Engineer: The starting design is a nanobody against glutaredoxin from Nitrospinota.

The target sequence is: MKSISLIYSSSCPNYKPTRQMLEEIGLAFIEINQDDLHEGCFGKNFSSPTVLVDNDIVIFGGETDSSEGACTTNLPDNEELRNLLSGLT

The nanobody sequence is: QVKLEESGGGLVQAGRSLRLSCAASEHLRGIFALGWFRQAPGKERESVAVIRLVDDDTSYADSVKGRFTISRDNAKKTLYLQMNSLKPEDTAVYYCAAAKKYRGPFDSWGQGTQVTVSS

A model of the two together, with the target as the first chain:
């Protein structure tokens, strides 16, 4: 069974539209709050929001590098997000 | 760091077929897309084929549509490029690449493998 993870930080509240879309589509997902993670833990080095399948495949977001902030840029619009997620239902 | 290694290149006669493989290091995680690129002498590197990992949606350069097929094997973590009906203009160094971010650049590259198509 595929698992969906929503990785986010409370300091980057732009994850909320993503959570809403996941709920609207009816996808079950696990939330990973980065505020609860220590350095080196899985999920800590992703931008907020990031959505993964099986903690492996990036739907959107992705790993940060040292030159970027922790908040996801280039968020898909609602139509594109729905298209990316529709294959998972 | 993802490490990518291409294989399967070589000298082949026009009209024949060749299959390229790209092996990834362990821990190939957090990838949005994989692709094949090529660079012929004196030309810019160009995209050949790209596959999105979320849904296996594929895209191809117009010059290879109908002849080349990108695919992957989830179990082996291997990317393939099947090249049919090869032409001398397909002669290039072929690179495997990965993009870690949605709408981000391809940021991990292999060393390349030479494909030479003779008449």
């Amino acid at each position: 069974m595929k698992s969906i993870s929503l990785i986010y930080s409370s300091s980057c509240p732009n994850y909320k539209p993503t959570r809403q879309m996941l709920e609207e589509i009816g996808l079950a997902f696990i939330e990973i709050n980065q505020d609860d993670l220590h350095e080196g833990c899985f999920g800590k080095n992703f931008s907020s929001p990031t959505v993964l399948v099986d903690n492996d495949i990036v739907i959107f977001g992705g790993e940060t590098d040292s030159s970027e902030g922790a908040c996801t840029t280039n968020l898909p619009d609602n139509e594109e997000l729905r298209n990316l997620l529709s294959g998972l239902t | 760091q993802v490490k990518l290694e291409e294989s399967g290149g070589g000298l082949v006669q026009a009209g024949r077929s060749l299959r390229l493989s790209c092996a990834a290091s362990e821990h190939l995680r957090g990838i949005f897309a994989l692709g094949w690129f090529r660079q012929a002498p004196g030309k810019e590197r160009e995209s050949v084929a790209v596959i999105r990992l979320v849904d296996d949606d594929t895209s191809y350069a117009d010059s290879v549509k109908g002849r080349f097929t990108i695919s992957r094997d989830n179990a082996k973590k291997t990317l393939y490029l099947q090249m049919n009906s090869l032409k001398p203009e397909d002669t290039a160094v072929y690179y495997c690449a990965a993009a870690k971010k949605y709408r981000g650049p391809f940021d991990s590259w292999g060393q390349g493998t030479q494909v030479t198509v003779s008449s």

How does it sit?

Analyst: Every structure and outcome here is a computer prediction, with no binding measurements behind it. Numbering runs sequentially along each chain, without an antibody scheme.

In the binder's CDR1, Gly30 and Ile31 make backbone hydrogen bonds with the target strand carrying Asp56 and Val58, and Phe32 rests on Val58. In CDR2, Arg52, Leu53 and Val54 touch target Leu84, Ile57 and Ile59, respectively. In CDR3, Lys100 forms a salt bridge with target Glu63, Lys101 meets Gly62, and Tyr102 lies against Phe60, Pro76 and Leu84.

Engineer: Does the Y102W candidate hold the target as well as the start?

Analyst: No, it is predicted to hold less well. Besides its ring contacts, binder Tyr102 makes a backbone hydrogen bond to target Gly61. With tryptophan, no reliable pose emerges, so the larger ring may not suit this arrangement of the loops.

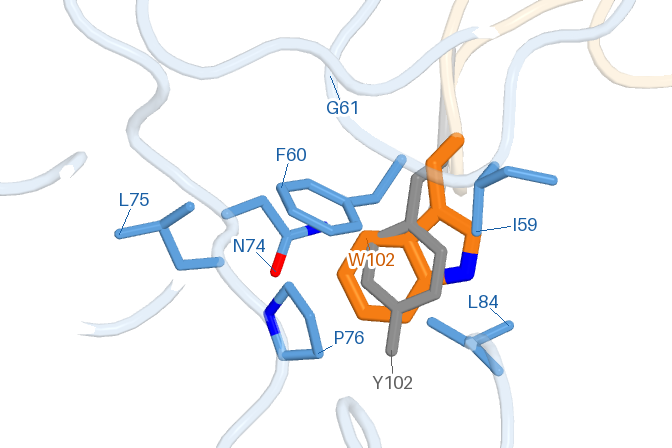
Y102W near target Phe60, Pro76 and Leu84, with the old side chain gray, the new one orange and target residues blue. Here and below, any dashes link polar atoms that lie close in one sampled model; the discussion ignores those that don't recur across predictions.

Engineer: Is K101N an improvement or a regression?

Analyst: A predicted regression. Binder Lys101 lies against target Gly62, and asparagine leaves the placement uncertain. Losing the long, positive side chain near acidic Glu63 may matter.

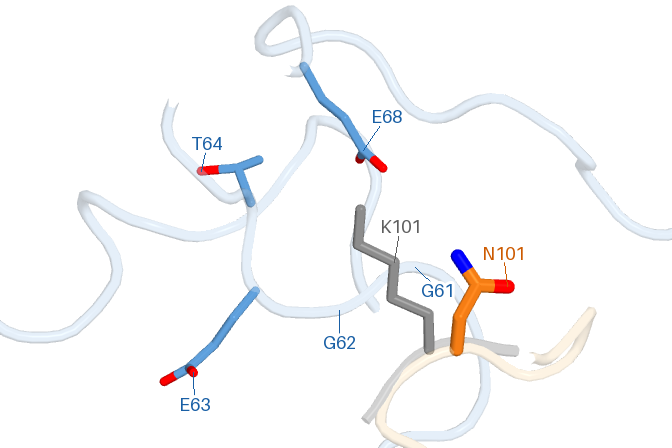
K101N laid onto the earlier pose, near target Gly62, Glu63 and Thr64.

Engineer: What does V54I do to binding?

Analyst: It weakens predicted binding. Binder Val54 sits against target Ile59, while the isoleucine candidate finds no dependable pose. Both are hydrophobic, so perhaps there is little room for the extra carbon.

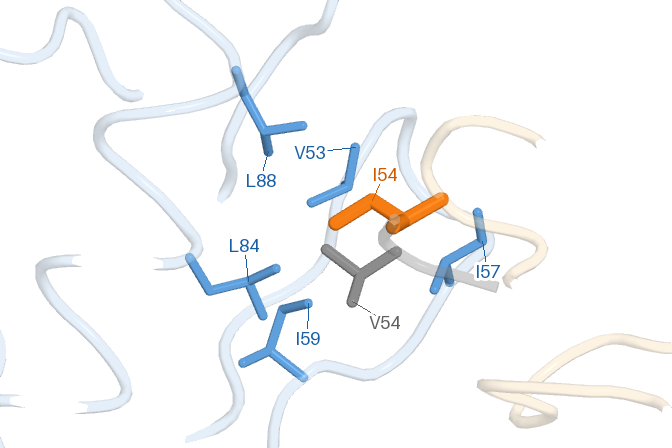
V54I beside target Val53, Ile59 and Leu88.

Engineer: Would F32Y bind better or worse?

Analyst: Better, by prediction, and it becomes the working design. Binder Phe32 touches target Val58, whereas tyrosine also reaches Ile59, though binder Tyr102 loses Leu84. The slightly longer aromatic side chain seems to cover more of this hydrophobic strand.

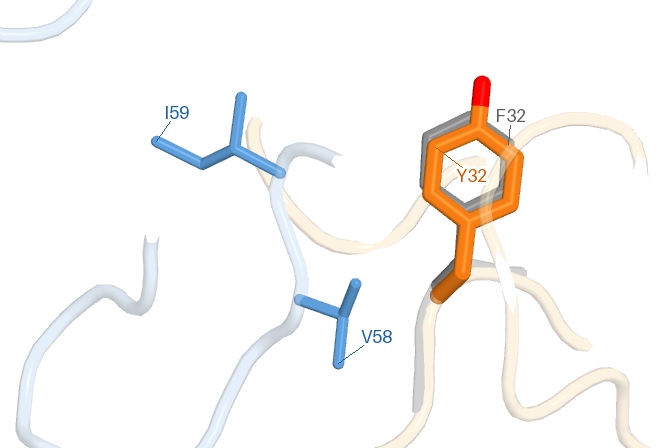
F32Y against target Val58 and Ile59.

Engineer: Does R103V, in CDR3, make this a better binder?

Analyst: No, a far worse one in the model. Binder Arg103 contacts target Asn74 and forms a salt bridge with Glu80. Valine has neither the reach nor the charge, which probably explains why no convincing pose remains.

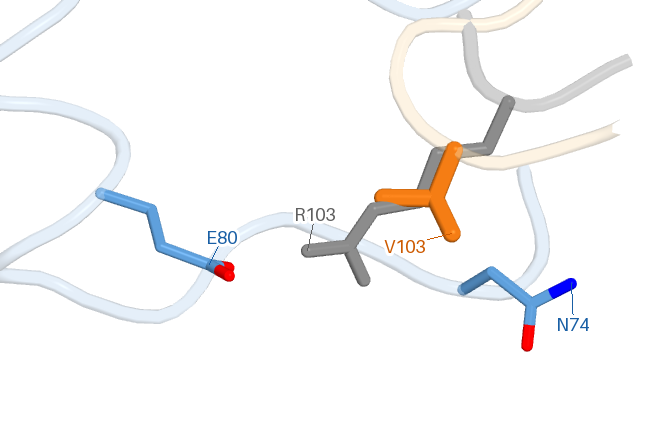
R103V near target Asn74 and Glu80.

Engineer: What's the verdict on G30F?

Analyst: Favourable: predicted binding improves, and this is now the working design. Binder Gly30 offers only a backbone hydrogen bond to target Asp56. Phenylalanine keeps it and nestles against Phe42, Phe46, Leu52, Asp56 and Glu63, apparently covering a largely hydrophobic patch that glycine leaves bare.

Elsewhere, binder Arg29 gains a hydrogen bond to target Asn55's backbone. Binder Tyr102 regains Leu84 but loses its Gly61 bond, and binder Lys101 leaves target Thr64.

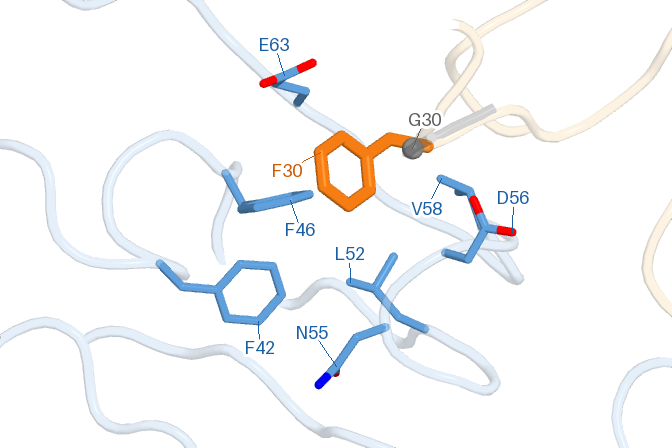
G30F among target Phe42, Phe46, Leu52 and Asp56.

Engineer: Does K100Y hold on as well as the working design?

Analyst: No, its predicted hold is far weaker, with no settled pose. Binder Lys100 only grazes target Val58, Gly61 and Gly62 here, so those contacts explain little. Its charge near Glu63 may count, or the ring may be too bulky.

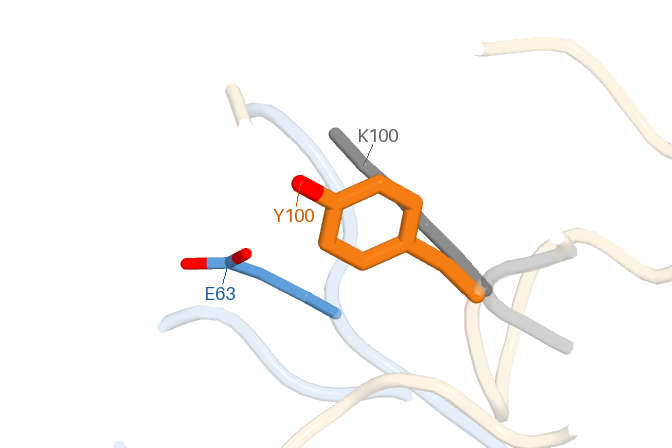
K100Y laid onto the earlier pose, beside target Glu63.

Engineer: Is I31P a step forward or back?

Analyst: A large step back in predicted binding. Binder Ile31 pairs its backbone with target Val58, and the proline candidate has no reliable pose. Proline lacks an amide hydrogen and restricts the backbone, either of which could spoil that pairing.

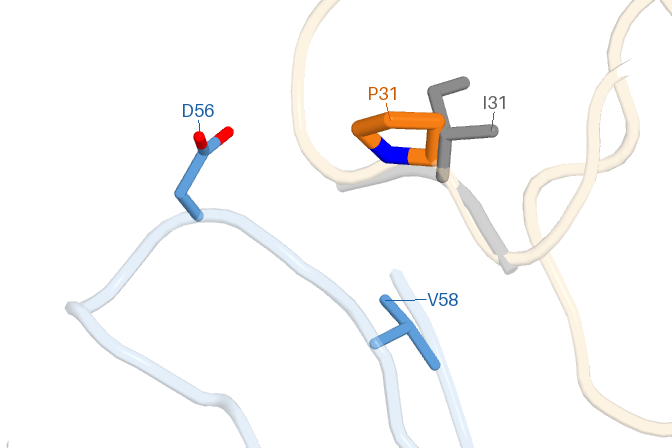
I31P beside target Asp56 and Val58.

Engineer: What does Y32W do?

Analyst: It weakens binding in the model. Tryptophan keeps binder Tyr32's contacts with target Val58 and Ile59 and adds Leu84. However, binder Arg52 and Tyr102 both lose Leu84, suggesting that the larger ring displaces its neighbours.

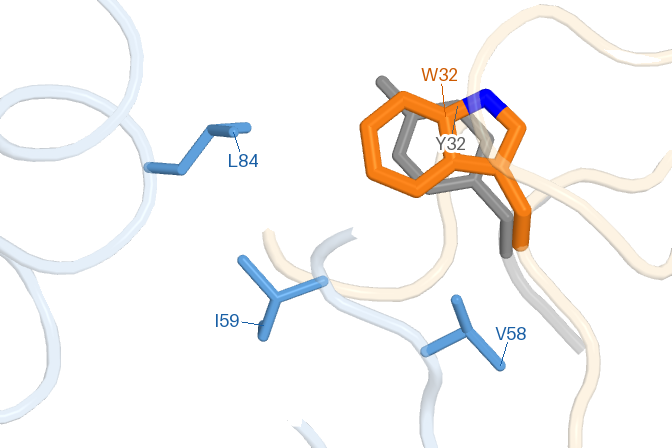
Y32W against target Val58, Ile59 and Leu84.

Engineer: Would I31W bind better or worse than the working design?

Analyst: Worse is the prediction. The backbone bond to target Val58 survives, but tryptophan adds no contact of its own. Binder His27 and Arg29 gain target Asp56, and binder Val54 gains a hydrogen bond to Lys2, while binder Arg103 loses Asn74. These shifts don't clearly explain the decline.

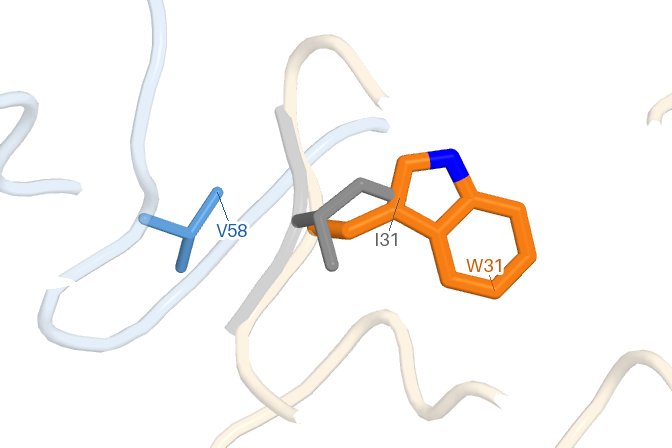
I31W beside target Val58.

Engineer: Do F30N and Y32F together make a better binder?

Analyst: No, a much worse one by prediction, without a trustworthy pose. Asparagine removes the binder ring lying on target Phe42, Phe46 and Leu52, and phenylalanine removes the hydroxyl from the side chain on Val58 and Ile59. This candidate can't separate their effects.

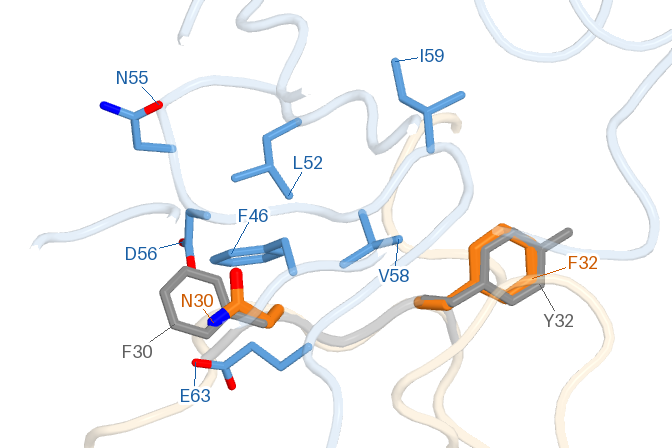
F30N and Y32F near target Phe46, Leu52, Val58 and Ile59.

Engineer: What's the verdict on Y32R?

Analyst: Strongly unfavourable, with much weaker predicted binding and no clear placement. Binder Tyr32 covers target Val58 and Ile59, and a flexible, charged side chain is probably a poor partner for those hydrophobic residues.

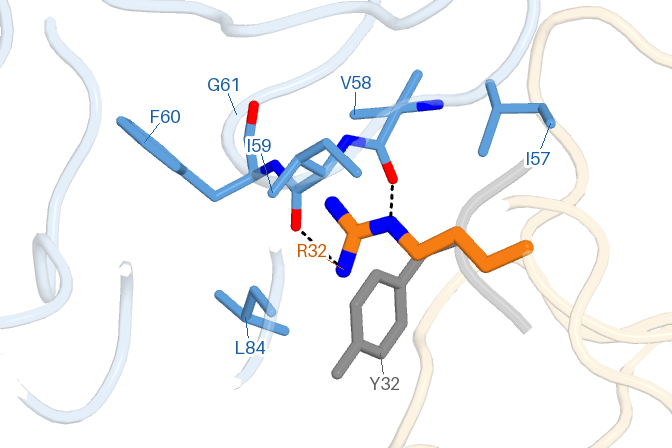
Y32R near target Val58, Ile59 and Leu84.

Engineer: Does the R52L candidate keep as good a grip?

Analyst: No, the modelled grip is weaker. Binder Arg52 leans on target Leu84, but leucine, though hydrophobic, makes no lasting contact and is probably too short. Binder Tyr102 recovers its Gly61 bond but loses target Glu80, and binder Arg103 loses Asn74.

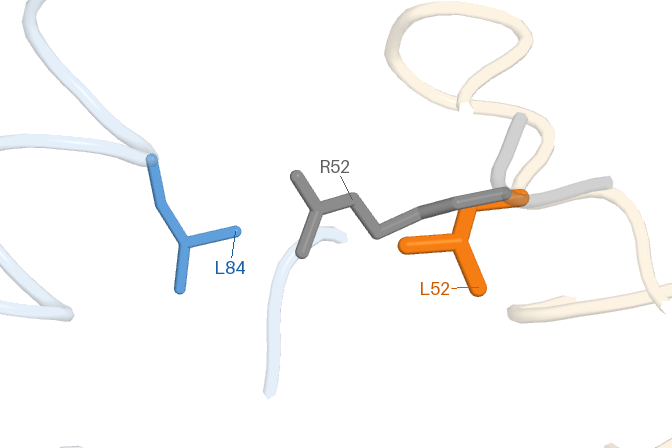
R52L near target Leu84.

Engineer: Is F30D an improvement or a regression?

Analyst: A large predicted regression, with no dependable pose. Binder Phe30 lies on target Phe42, Phe46 and Leu52. Aspartate likely forfeits that packing and brings a negative charge close to target Asp56 and Glu63.

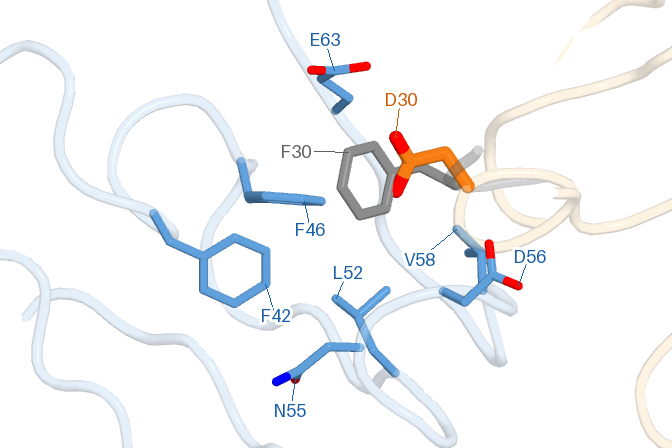
F30D laid onto the earlier pose, among target Phe42, Phe46, Asp56 and Glu63.

Engineer: What do I31V and Y102W do together?

Analyst: They greatly strengthen predicted binding, and both enter the working design. Binder Val31 keeps the backbone bond to target Val58. Binder Trp102 gives up tyrosine's hydrogen bond to Glu80, but retains the packing on Phe60, Asn74, Pro76, Glu80 and Leu84 and adds Leu75. Binder Tyr32 now reaches Leu84, and binder Arg52 hydrogen-bonds to target Asn83's side chain and backbone.

Y102W alone ranks worse in the starting design, so its effect seems to depend on context. With positions 30 and 32 also different now, neither mutation can take sole credit.

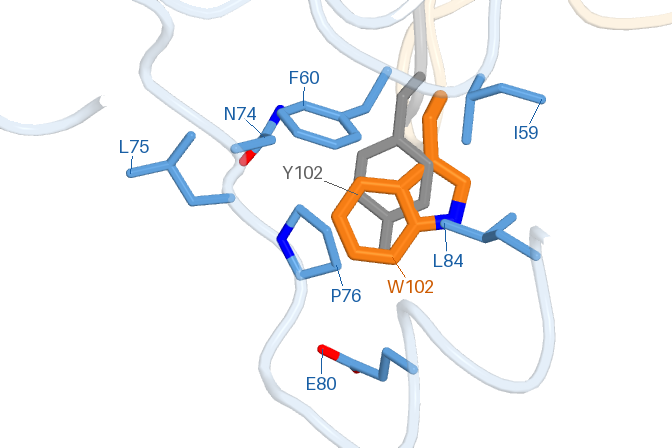
Y102W among target Phe60, Leu75, Pro76, Glu80 and Leu84.

Engineer: Would D107S, in CDR3, bind better or worse?

Analyst: Better in the prediction, so it joins the working design. Neither aspartate nor serine at this binder position touches the target consistently, so contacts don't explain the gain. An effect on loop shape or overall charge is possible.

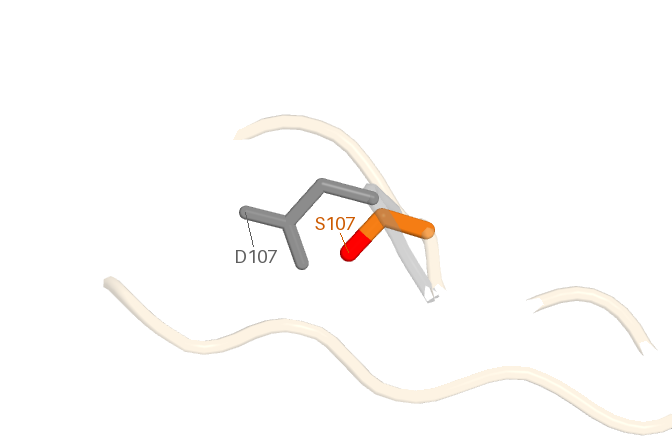
D107S, with no target residue close enough to be drawn.

Engineer: Does Y32A make it a better binder?

Analyst: No, it is expected to be far worse. Binder Tyr32 spans target Val58 and Leu84, while alanine reaches only Val58. Binder Arg52 also loses both Asn83 bonds, hinting that the ring supports its neighbours. New contacts from binder His27 to target Asp56 and binder Phe30 to Asn55 apparently don't compensate.

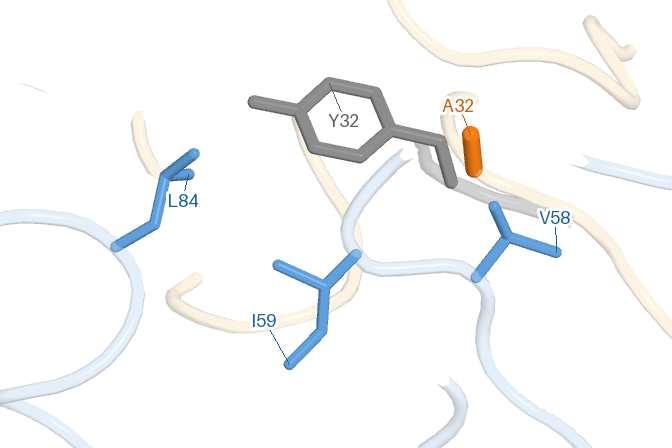
Y32A near target Val58, Ile59 and Leu84.

Engineer: What's the verdict on D55T, in CDR2?

Analyst: Very unfavourable for predicted binding. Binder Asp55 rests against target Gly87, while threonine makes no persistent contact. Binder His27 gains a bond to target Asp56 and binder Val54 gains Ile57, but binder Arg52 loses both Asn83 bonds. The aspartate may help hold that arginine in position.

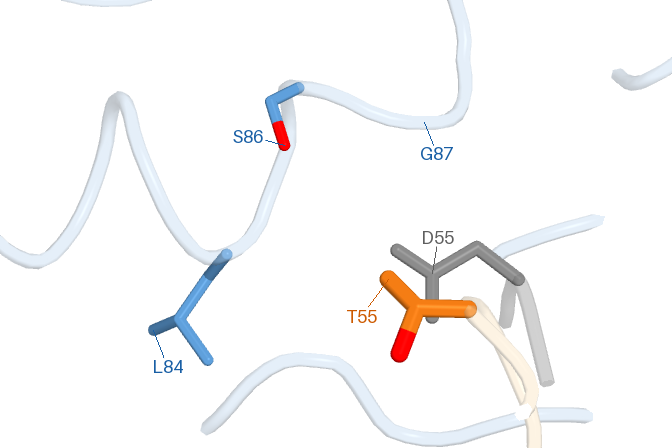
D55T near target Leu84, Ser86 and Gly87.

Engineer: Which design comes out best overall?

Analyst: The one carrying G30F, I31V, F32Y, Y102W and D107S. It ranks far above the start, with a confidently predicted interface.

Its sequence is: QVKLEESGGGLVQAGRSLRLSCAASEHLRFVYALGWFRQAPGKERESVAVIRLVDDDTSYADSVKGRFTISRDNAKKTLYLQMNSLKPEDTAVYYCAAAKKWRGPFSSWGQGTQVTVSS

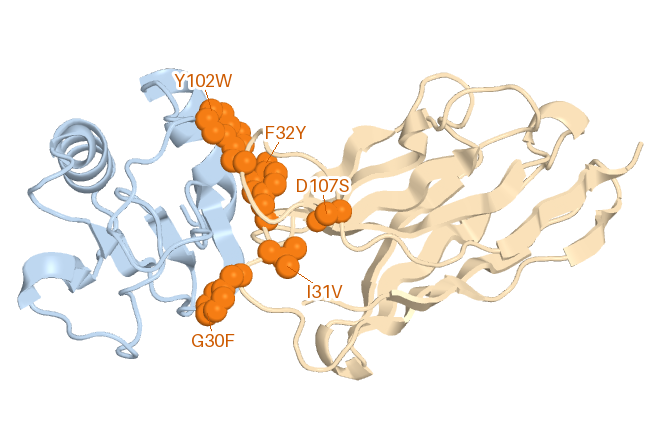
The final complex, with the target pale blue, the binder pale orange and side chains that differ from the start as orange spheres.

Engineer: So what does this target want from a binder?

Analyst: The predictions favor CDR1 backbone pairing with target Asp56 and Val58, supported by three binder rings. Phe30 covers target Phe42, Phe46 and Leu52; Tyr32 spans Val58 and Leu84; and Trp102, in this setting and alongside binder Val31, covers Phe60, Leu75, Pro76 and Leu84.

Around these, they favor long, positive binder side chains: Arg52 for target Asn83, Lys100 for Glu63 and Arg103 for Glu80. Binder Val54 suits the hydrophobic surface of target Val53, Ile59 and Leu88, and binder Lys101, Asp55 and Ser107 are worth keeping.

On the binder, the predictions argue against aspartate at 30, proline or tryptophan at 31, a tiny, charged or oversized residue at 32, isoleucine at 54, and replacing those positive side chains with uncharged ones.